The target is Dual specificity phosphatase 28.

Target sequence: MMQLWQVTASLLLGTARAACDEELLAREGVTFCVNVSRQQPFPALRSVRGLRVPVWDRPDEDLRRWFEPCGAAIEAAVRAGGRCLVYCKNGRSRSAAICTAYLMRHRQLSLKEAFEAVKTARPVAEPNAGFWSQLQRYEEELQIQKKSALLSKGLKNSDV

Starting binder sequence: SSSVEYLRKSLKFLLAAVKVMVEERPVKNKKEVLKELEELAKETDKAKTREEFKEIKEKALEVAKRAGLNEDWKKLFEFFQ

This is the structural model for those sequences.
């Protein structure tokens, strides 16, 4: 049974069972894990670094606070030439939301485009309604940052 | 030994992640902050003792704090075994 899904060349979505399959992780070239759960274990491999995002799969959990730090950690691992596994218990909600947020920030995709990539890899991917609302808010934040950055470049390019 | 190399890899990763976040945000004195992070990475490559790694890590977290990063970053880079 498949428990690991490729979202991009360097980004994998998975279940806690996949994360515990050390031969699978070695075969797939996983060097870094994002464990989006309170209770699921990390792989026992010393060659695999990991971080925990300790949230339940519930709409009232604050996942948004982790979007930026997780995205940066994933991107750092990818730049180092590794592959990152983002997982939760079932690979449907928490890990899907983190993958979506990463793609929005670091691949400059809209929420729609980022989630389509995740959904293509894992057809049952479905962030819970609270996480979806947080992703929508994150999209708005990124658009504001993009607009502010463009205005600053315009001001910097003018001779005042 | 392997313990030193574990610490080196962990600290190199922390520095790389902080660098990514500084690059993606409107950080005051961004160029100077990025230069400090690169110098800490060079120090990490040369470090040989647990005390040296601890000192570099403390400097890295101070740089992150000055860049406006919150304490959640500190917790995110703990590898749980």

All structures and binding effects described here come from computation, not measurement.

## Variant 1: L76->E

Q: What happens when L76, in the binder's helix 4, becomes glutamate?

A: Predicted affinity falls sharply. The leucine rests against target L51 and P69. Glutamate keeps L51 but trades P69 for W66, while binder V20 loses touch with target R79. A charge is probably costly among these nonpolar neighbors, where it gains no salt bridge. The starting design remains the baseline.

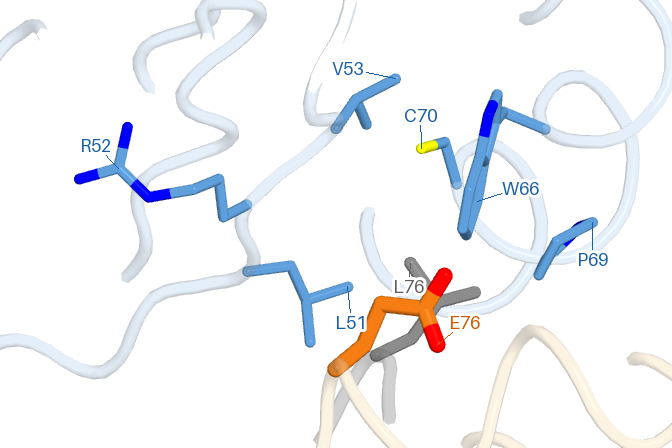
L76->E near target L51, W66 and P69, with the old side chain in gray, the new one in orange and target residues in blue. Throughout, dashed lines are the polar contacts of just the one model drawn; some don't hold up in repeat predictions, and the text doesn't count them.

## Variant 2: F13->Y and V20->A

Q: How does the binder respond to F13->Y and V20->A, both in helix 1?

A: The pair is predicted to weaken binding greatly. In the baseline, F13 lies against target F32, A73, A76 and A77, and V20 against target A72, E75, A76 and R79. The variant cannot be placed reliably, so its contacts are unknown. Tyrosine may push a hydroxyl into a greasy patch, and alanine may leave a gap, but their effects cannot be separated. Neither is kept.

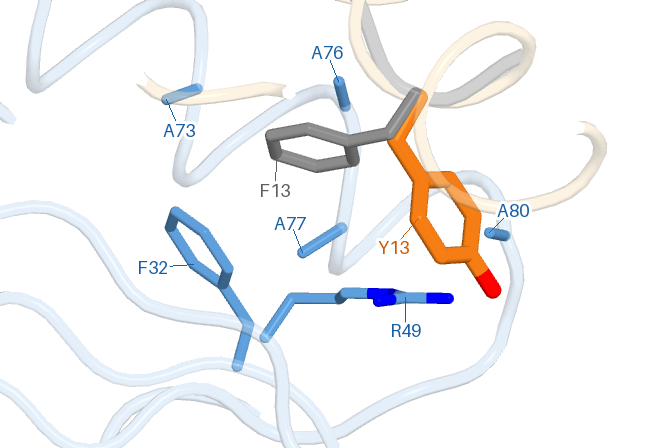
F13->Y near target F32, A73, A76 and A77, with the variant laid onto the earlier design's pose.

## Variant 3: F80->M

Q: What does methionine do in place of F80, in the binder's C-terminal loop?

A: It is predicted to strengthen binding. Phenylalanine has no consistent contact with the target, whereas methionine grazes target R49 and G50. A flexible side chain may settle against this strand more easily than a rigid ring, though such light contact is only a partial explanation. F80->M joins the baseline.

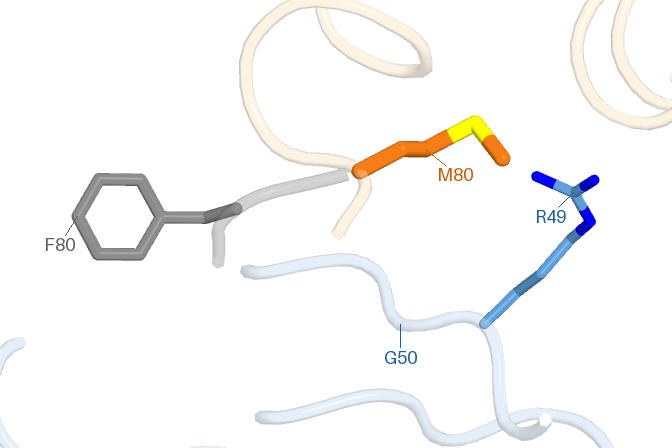
F80->M beside target R49 and G50, with the old binder laid onto the new pose.

## Variant 4: L76->P

Q: What follows from putting proline at binder position 76?

A: Predicted affinity is essentially unchanged. Proline preserves leucine's contacts with target L51 and P69 and adds W66, while binder M21 loses target P69. Proline often disrupts helices, but this close to the chain's end the cost may be small, and its compact nonpolar ring seems to suit the patch. The baseline keeps L76.

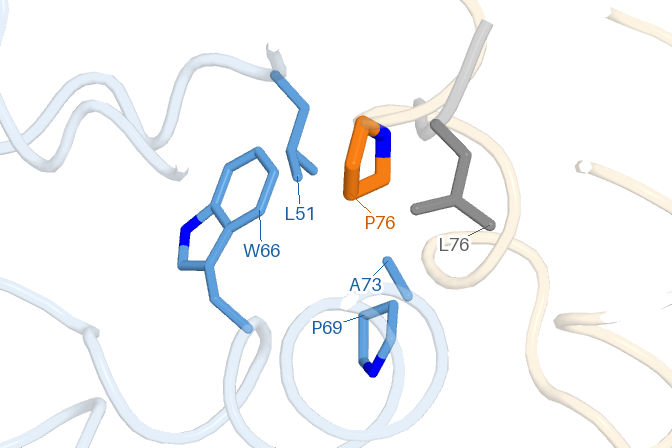
L76->P among target L51, W66, P69 and A73.

## Variant 5: K9->L

Q: How does the design fare with leucine replacing K9 in binder helix 1?

A: Predicted affinity drops steeply. Both side chains only brush target R49, and farther away binder P26 loses its contact with target Q145. Removing a positive charge near an arginine might sound helpful, and the local contacts do not explain the result. K9 stays.

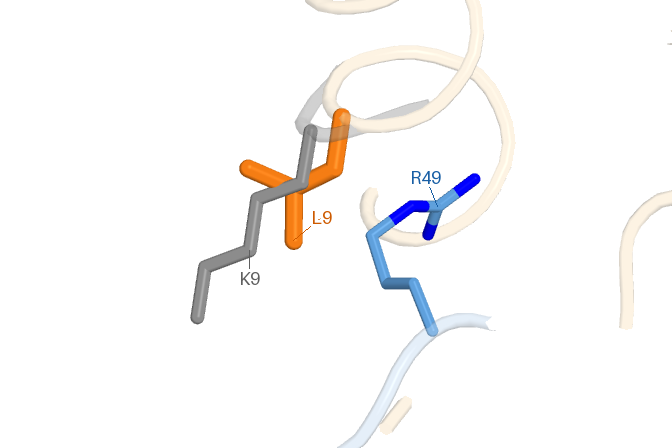
K9->L next to target R49.

## Variant 6: A17->N

Q: What is the effect of A17->N, midway along binder helix 1?

A: This substitution is predicted to weaken binding severely. The alanine makes light contact with target A72, A73 and A76, and with asparagine no dependable binding arrangement emerges. Alanines facing one another let helices approach closely, so a larger, polar side chain may lack both room and hydrogen-bond partners. The baseline retains A17.

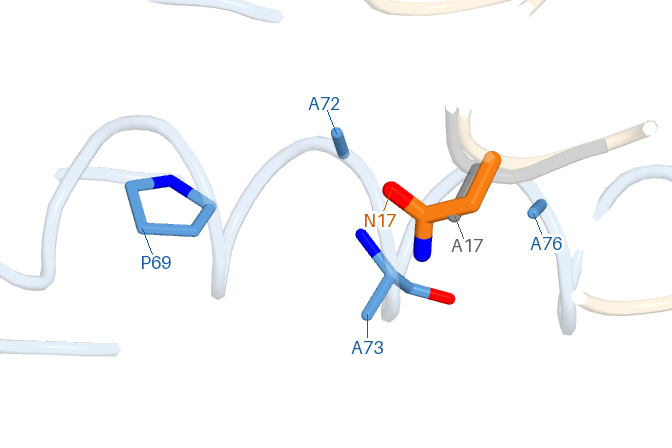
A17->N facing target P69, A72, A73 and A76.

## Variant 7: K9->I

Q: And if binder K9 becomes isoleucine?

A: A large loss of affinity is predicted. Isoleucine, like lysine, only skims target R49. Binder Y6 gains contact with that arginine, but binder P26 again parts from target Q145. With both hydrophobic replacements faring poorly, lysine's charge or polarity may matter to the binder itself, though the contacts cannot show this. The substitution is dropped.

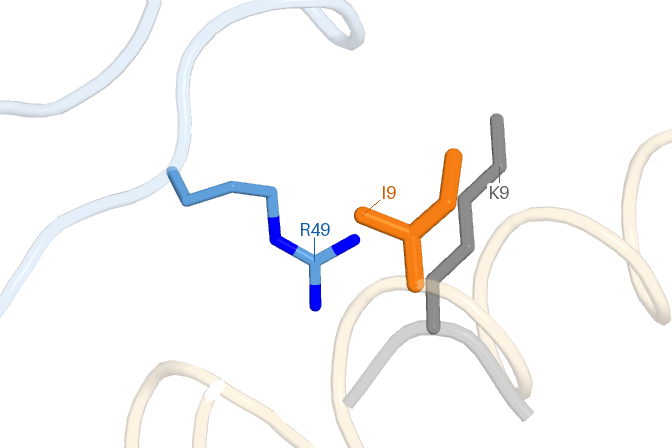
K9->I next to target R49.

## Variant 8: E23->W

Q: What comes of swapping E23, late in binder helix 1, for tryptophan?

A: Predicted binding becomes much weaker. Glutamate forms a salt bridge with target R79, while tryptophan finds no lasting target contact. The neighboring binder loop suffers too: R25 loses its salt bridge to target E68, and P26 its contact with target Q145. The charge pair probably helps hold this end of the helix in place. E23 remains.

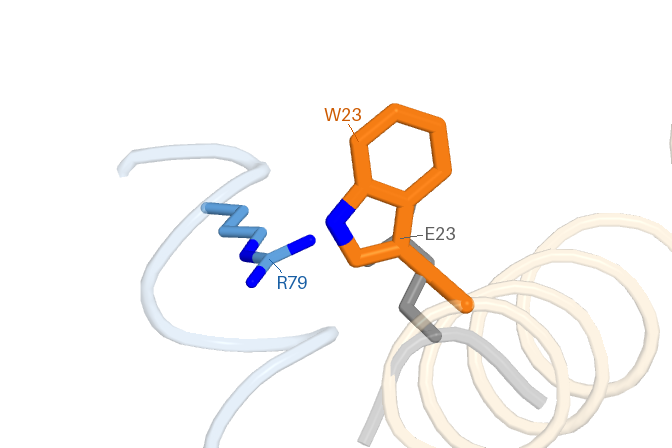
E23->W near target R79.

## Variant 9: F77->L

Q: Does it matter whether binder position 77, in helix 4, is phenylalanine or leucine?

A: With F77->L, predicted affinity rises. Neither residue contacts the target consistently, so the effect appears indirect. Binder F13 gains contact with target R49, and binder K75 gains a hydrogen bond to the backbone of target R65. Binder D72 gives up its salt bridge with R65 and meets target P69 instead. The smaller side chain may let the helices seat differently. F77->L is carried forward.

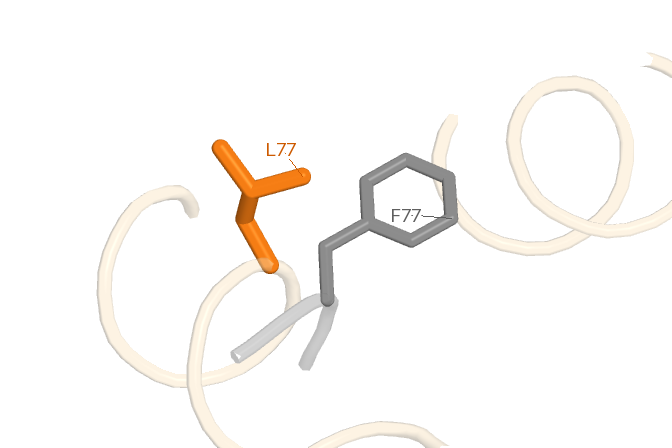
F77->L, with no target residue close enough to be drawn.

## Variant 10: R25->Q and D72->V

Q: What about R25->Q, in the loop after binder helix 1, together with D72->V in helix 4?

A: Together they are predicted to weaken binding substantially. R25 lightly touches target E68, R105 and Q145, and glutamine makes a hydrogen bond to E68. Valine, however, loses aspartate's contact with target P69. Binder M21, E24 and F79 also lose contacts with target P69, R105 and R52, respectively. The new hydrogen bond apparently cannot offset these losses, but neither substitution can be singled out. The baseline is unchanged.

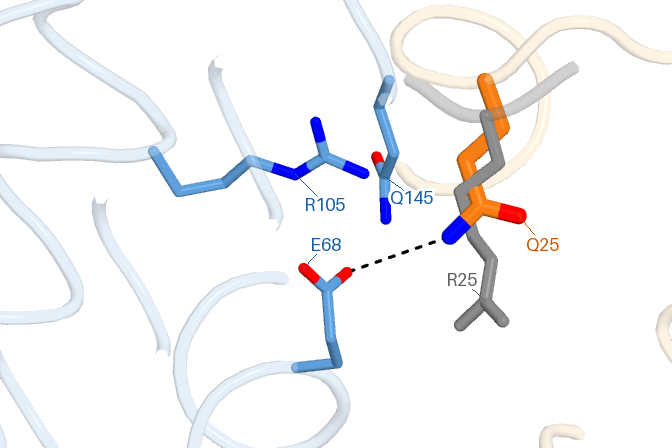
R25->Q near target E68, R105 and Q145.

## Variant 11: L76->F

Q: How does phenylalanine compare with leucine at binder position 76?

A: Its predicted affinity is far lower. The ring keeps target P69 and reaches A73, but loses L51. Binder D72 comes away from target P69, and binder M80 from target F32 and R49. Being hydrophobic is evidently not enough here, and the extra bulk may displace the binder's C-terminal end. L76 stays.

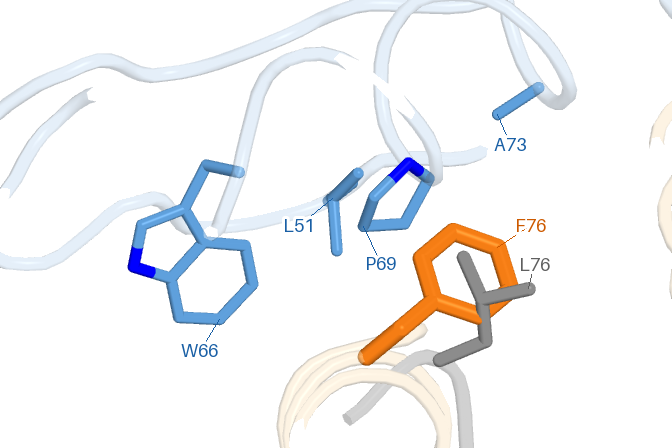
L76->F among target L51, W66, P69 and A73.

## Variant 12: A17->F and V20->T

Q: What happens when A17->F and V20->T are combined in binder helix 1?

A: The combination is predicted to weaken binding markedly. Where alanine only grazes the target helix, phenylalanine presses against target P69, A72 and A73. Threonine keeps valine's contacts with target A72 and E75 but loses A76. Binder D72 loses target P69, binder F79 loses target R52, and binder Q81 loses its backbone hydrogen bond to target R49. The ring may wedge the proteins apart, although threonine's polarity could also contribute. Both substitutions are set aside.

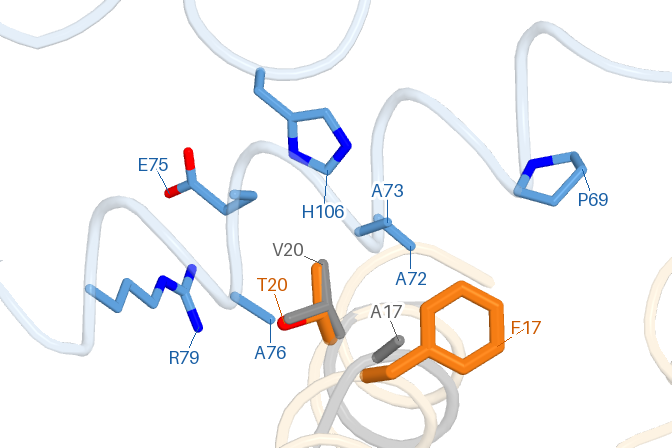
A17->F and V20->T facing target P69, A72, A73, E75 and A76.

## Variant 13: E24->T and K75->L

Q: What results from E24->T in binder helix 1 along with K75->L in helix 4?

A: Predicted affinity rises. Threonine preserves glutamate's backbone hydrogen bond and contact with target R105, while letting go of H106. K75 touches target R65 and W66 and hydrogen-bonds to the R65 backbone, but also puts a positive charge beside that arginine. Leucine keeps only W66. Relieving the repulsion while keeping a nonpolar contact is a plausible benefit, though the credit belongs to the pair. Both enter the baseline.

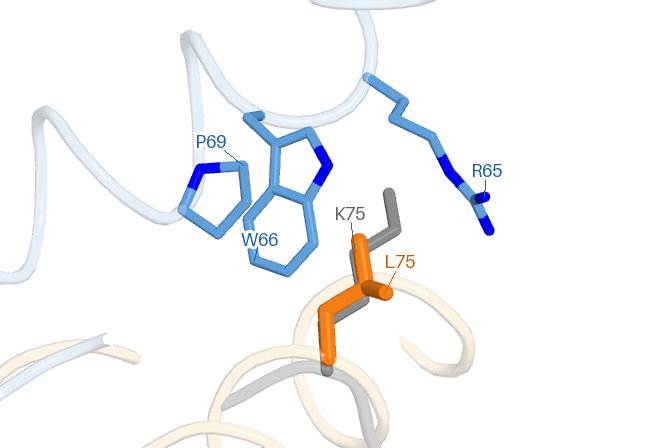
K75->L near target R65, W66 and P69.

## Variant 14: R25->M and L76->A

Q: How does the binder do with R25->M in the loop and L76->A in helix 4?

A: This variant is predicted to weaken binding. In the current baseline, R25 forms a salt bridge with target E68, despite sitting near positively charged target R105. Methionine merely brushes these residues and Q145. Alanine contacts target W66 and P69 but misses L51. Binder D72 moves from target P69 back to a salt bridge with R65, and binder M80 loses target F32 and R49. The missing charge, the shorter side chain or both could be responsible. Neither change is kept.

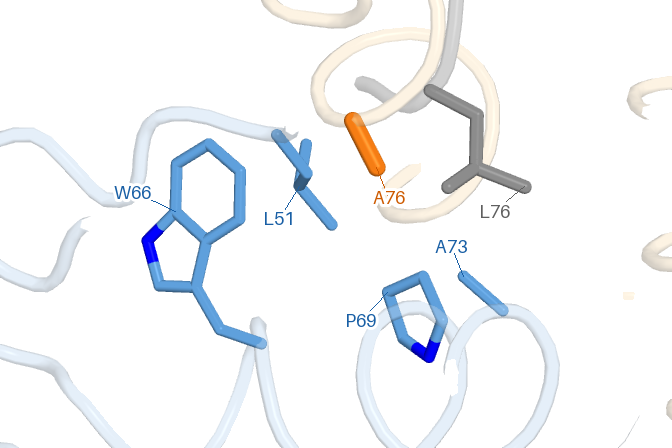
L76->A among target L51, W66, P69 and A73.

## Variant 15: L76->H

Q: What does histidine do at binder position 76?

A: Predicted affinity falls a long way. Histidine touches target P69 but not L51. Binder F79 also loses target R52, and binder Q81 its backbone hydrogen bond to target R49. A rigid, polar ring seems poorly matched to this patch. The baseline keeps its leucine.

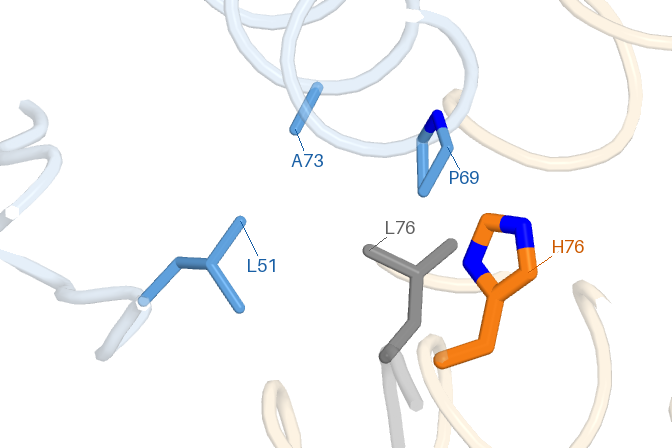
L76->H near target L51, P69 and A73.

## The final design

The best design is variant 13, which carries E24->T, K75->L, F77->L and F80->M. It is predicted to bind far more strongly than the starting design, and its interface is modelled with confidence.

Final binder sequence: SSSVEYLRKSLKFLLAAVKVMVETRPVKNKKEVLKELEELAKETDKAKTREEFKEIKEKALEVAKRAGLNEDWKLLLEFMQ

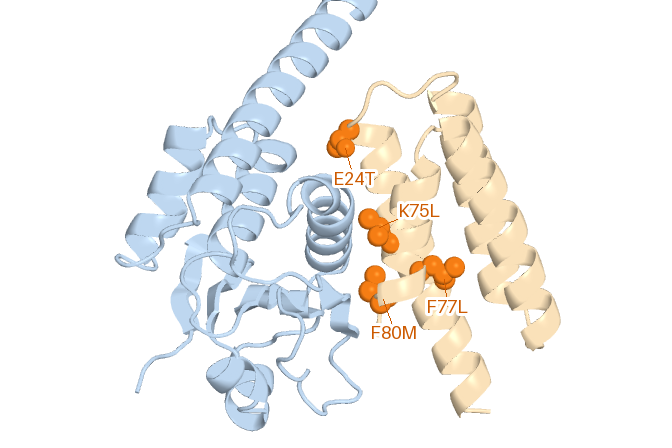
The whole final complex, with the target in pale blue, the binder in pale orange and side chains that differ from the start as orange spheres.

## What this target wants

The predictions favor a close, mostly nonpolar fit between binder helix 1 and the target helix bearing A72, A73 and A76. That means phenylalanine at binder position 13, reaching target F32, a small alanine at 17, and nonpolar V20 and M21, although 13 and 20 were changed only in pairs and 21 not at all. Around this center, binder E23 pairs with target R79, binder R25 with target E68, and binder S10 hydrogen-bonds to target R49.

At binder position 76, they favor a compact nonpolar side chain that touches both target L51 and P69, as leucine and proline do. They also favor leucine at 77, and leucine at 75, against target W66, in combination with threonine at 24. The binder's tail follows the target strand: M80 meets target F32, R49 and L51, while binder F79 and Q81 form backbone hydrogen bonds with target R52 and G50.

The predictions argue against glutamate or aromatic rings at binder position 76, larger side chains at 17, losing the E23 salt bridge, and replacing K9 with a branched hydrophobic residue.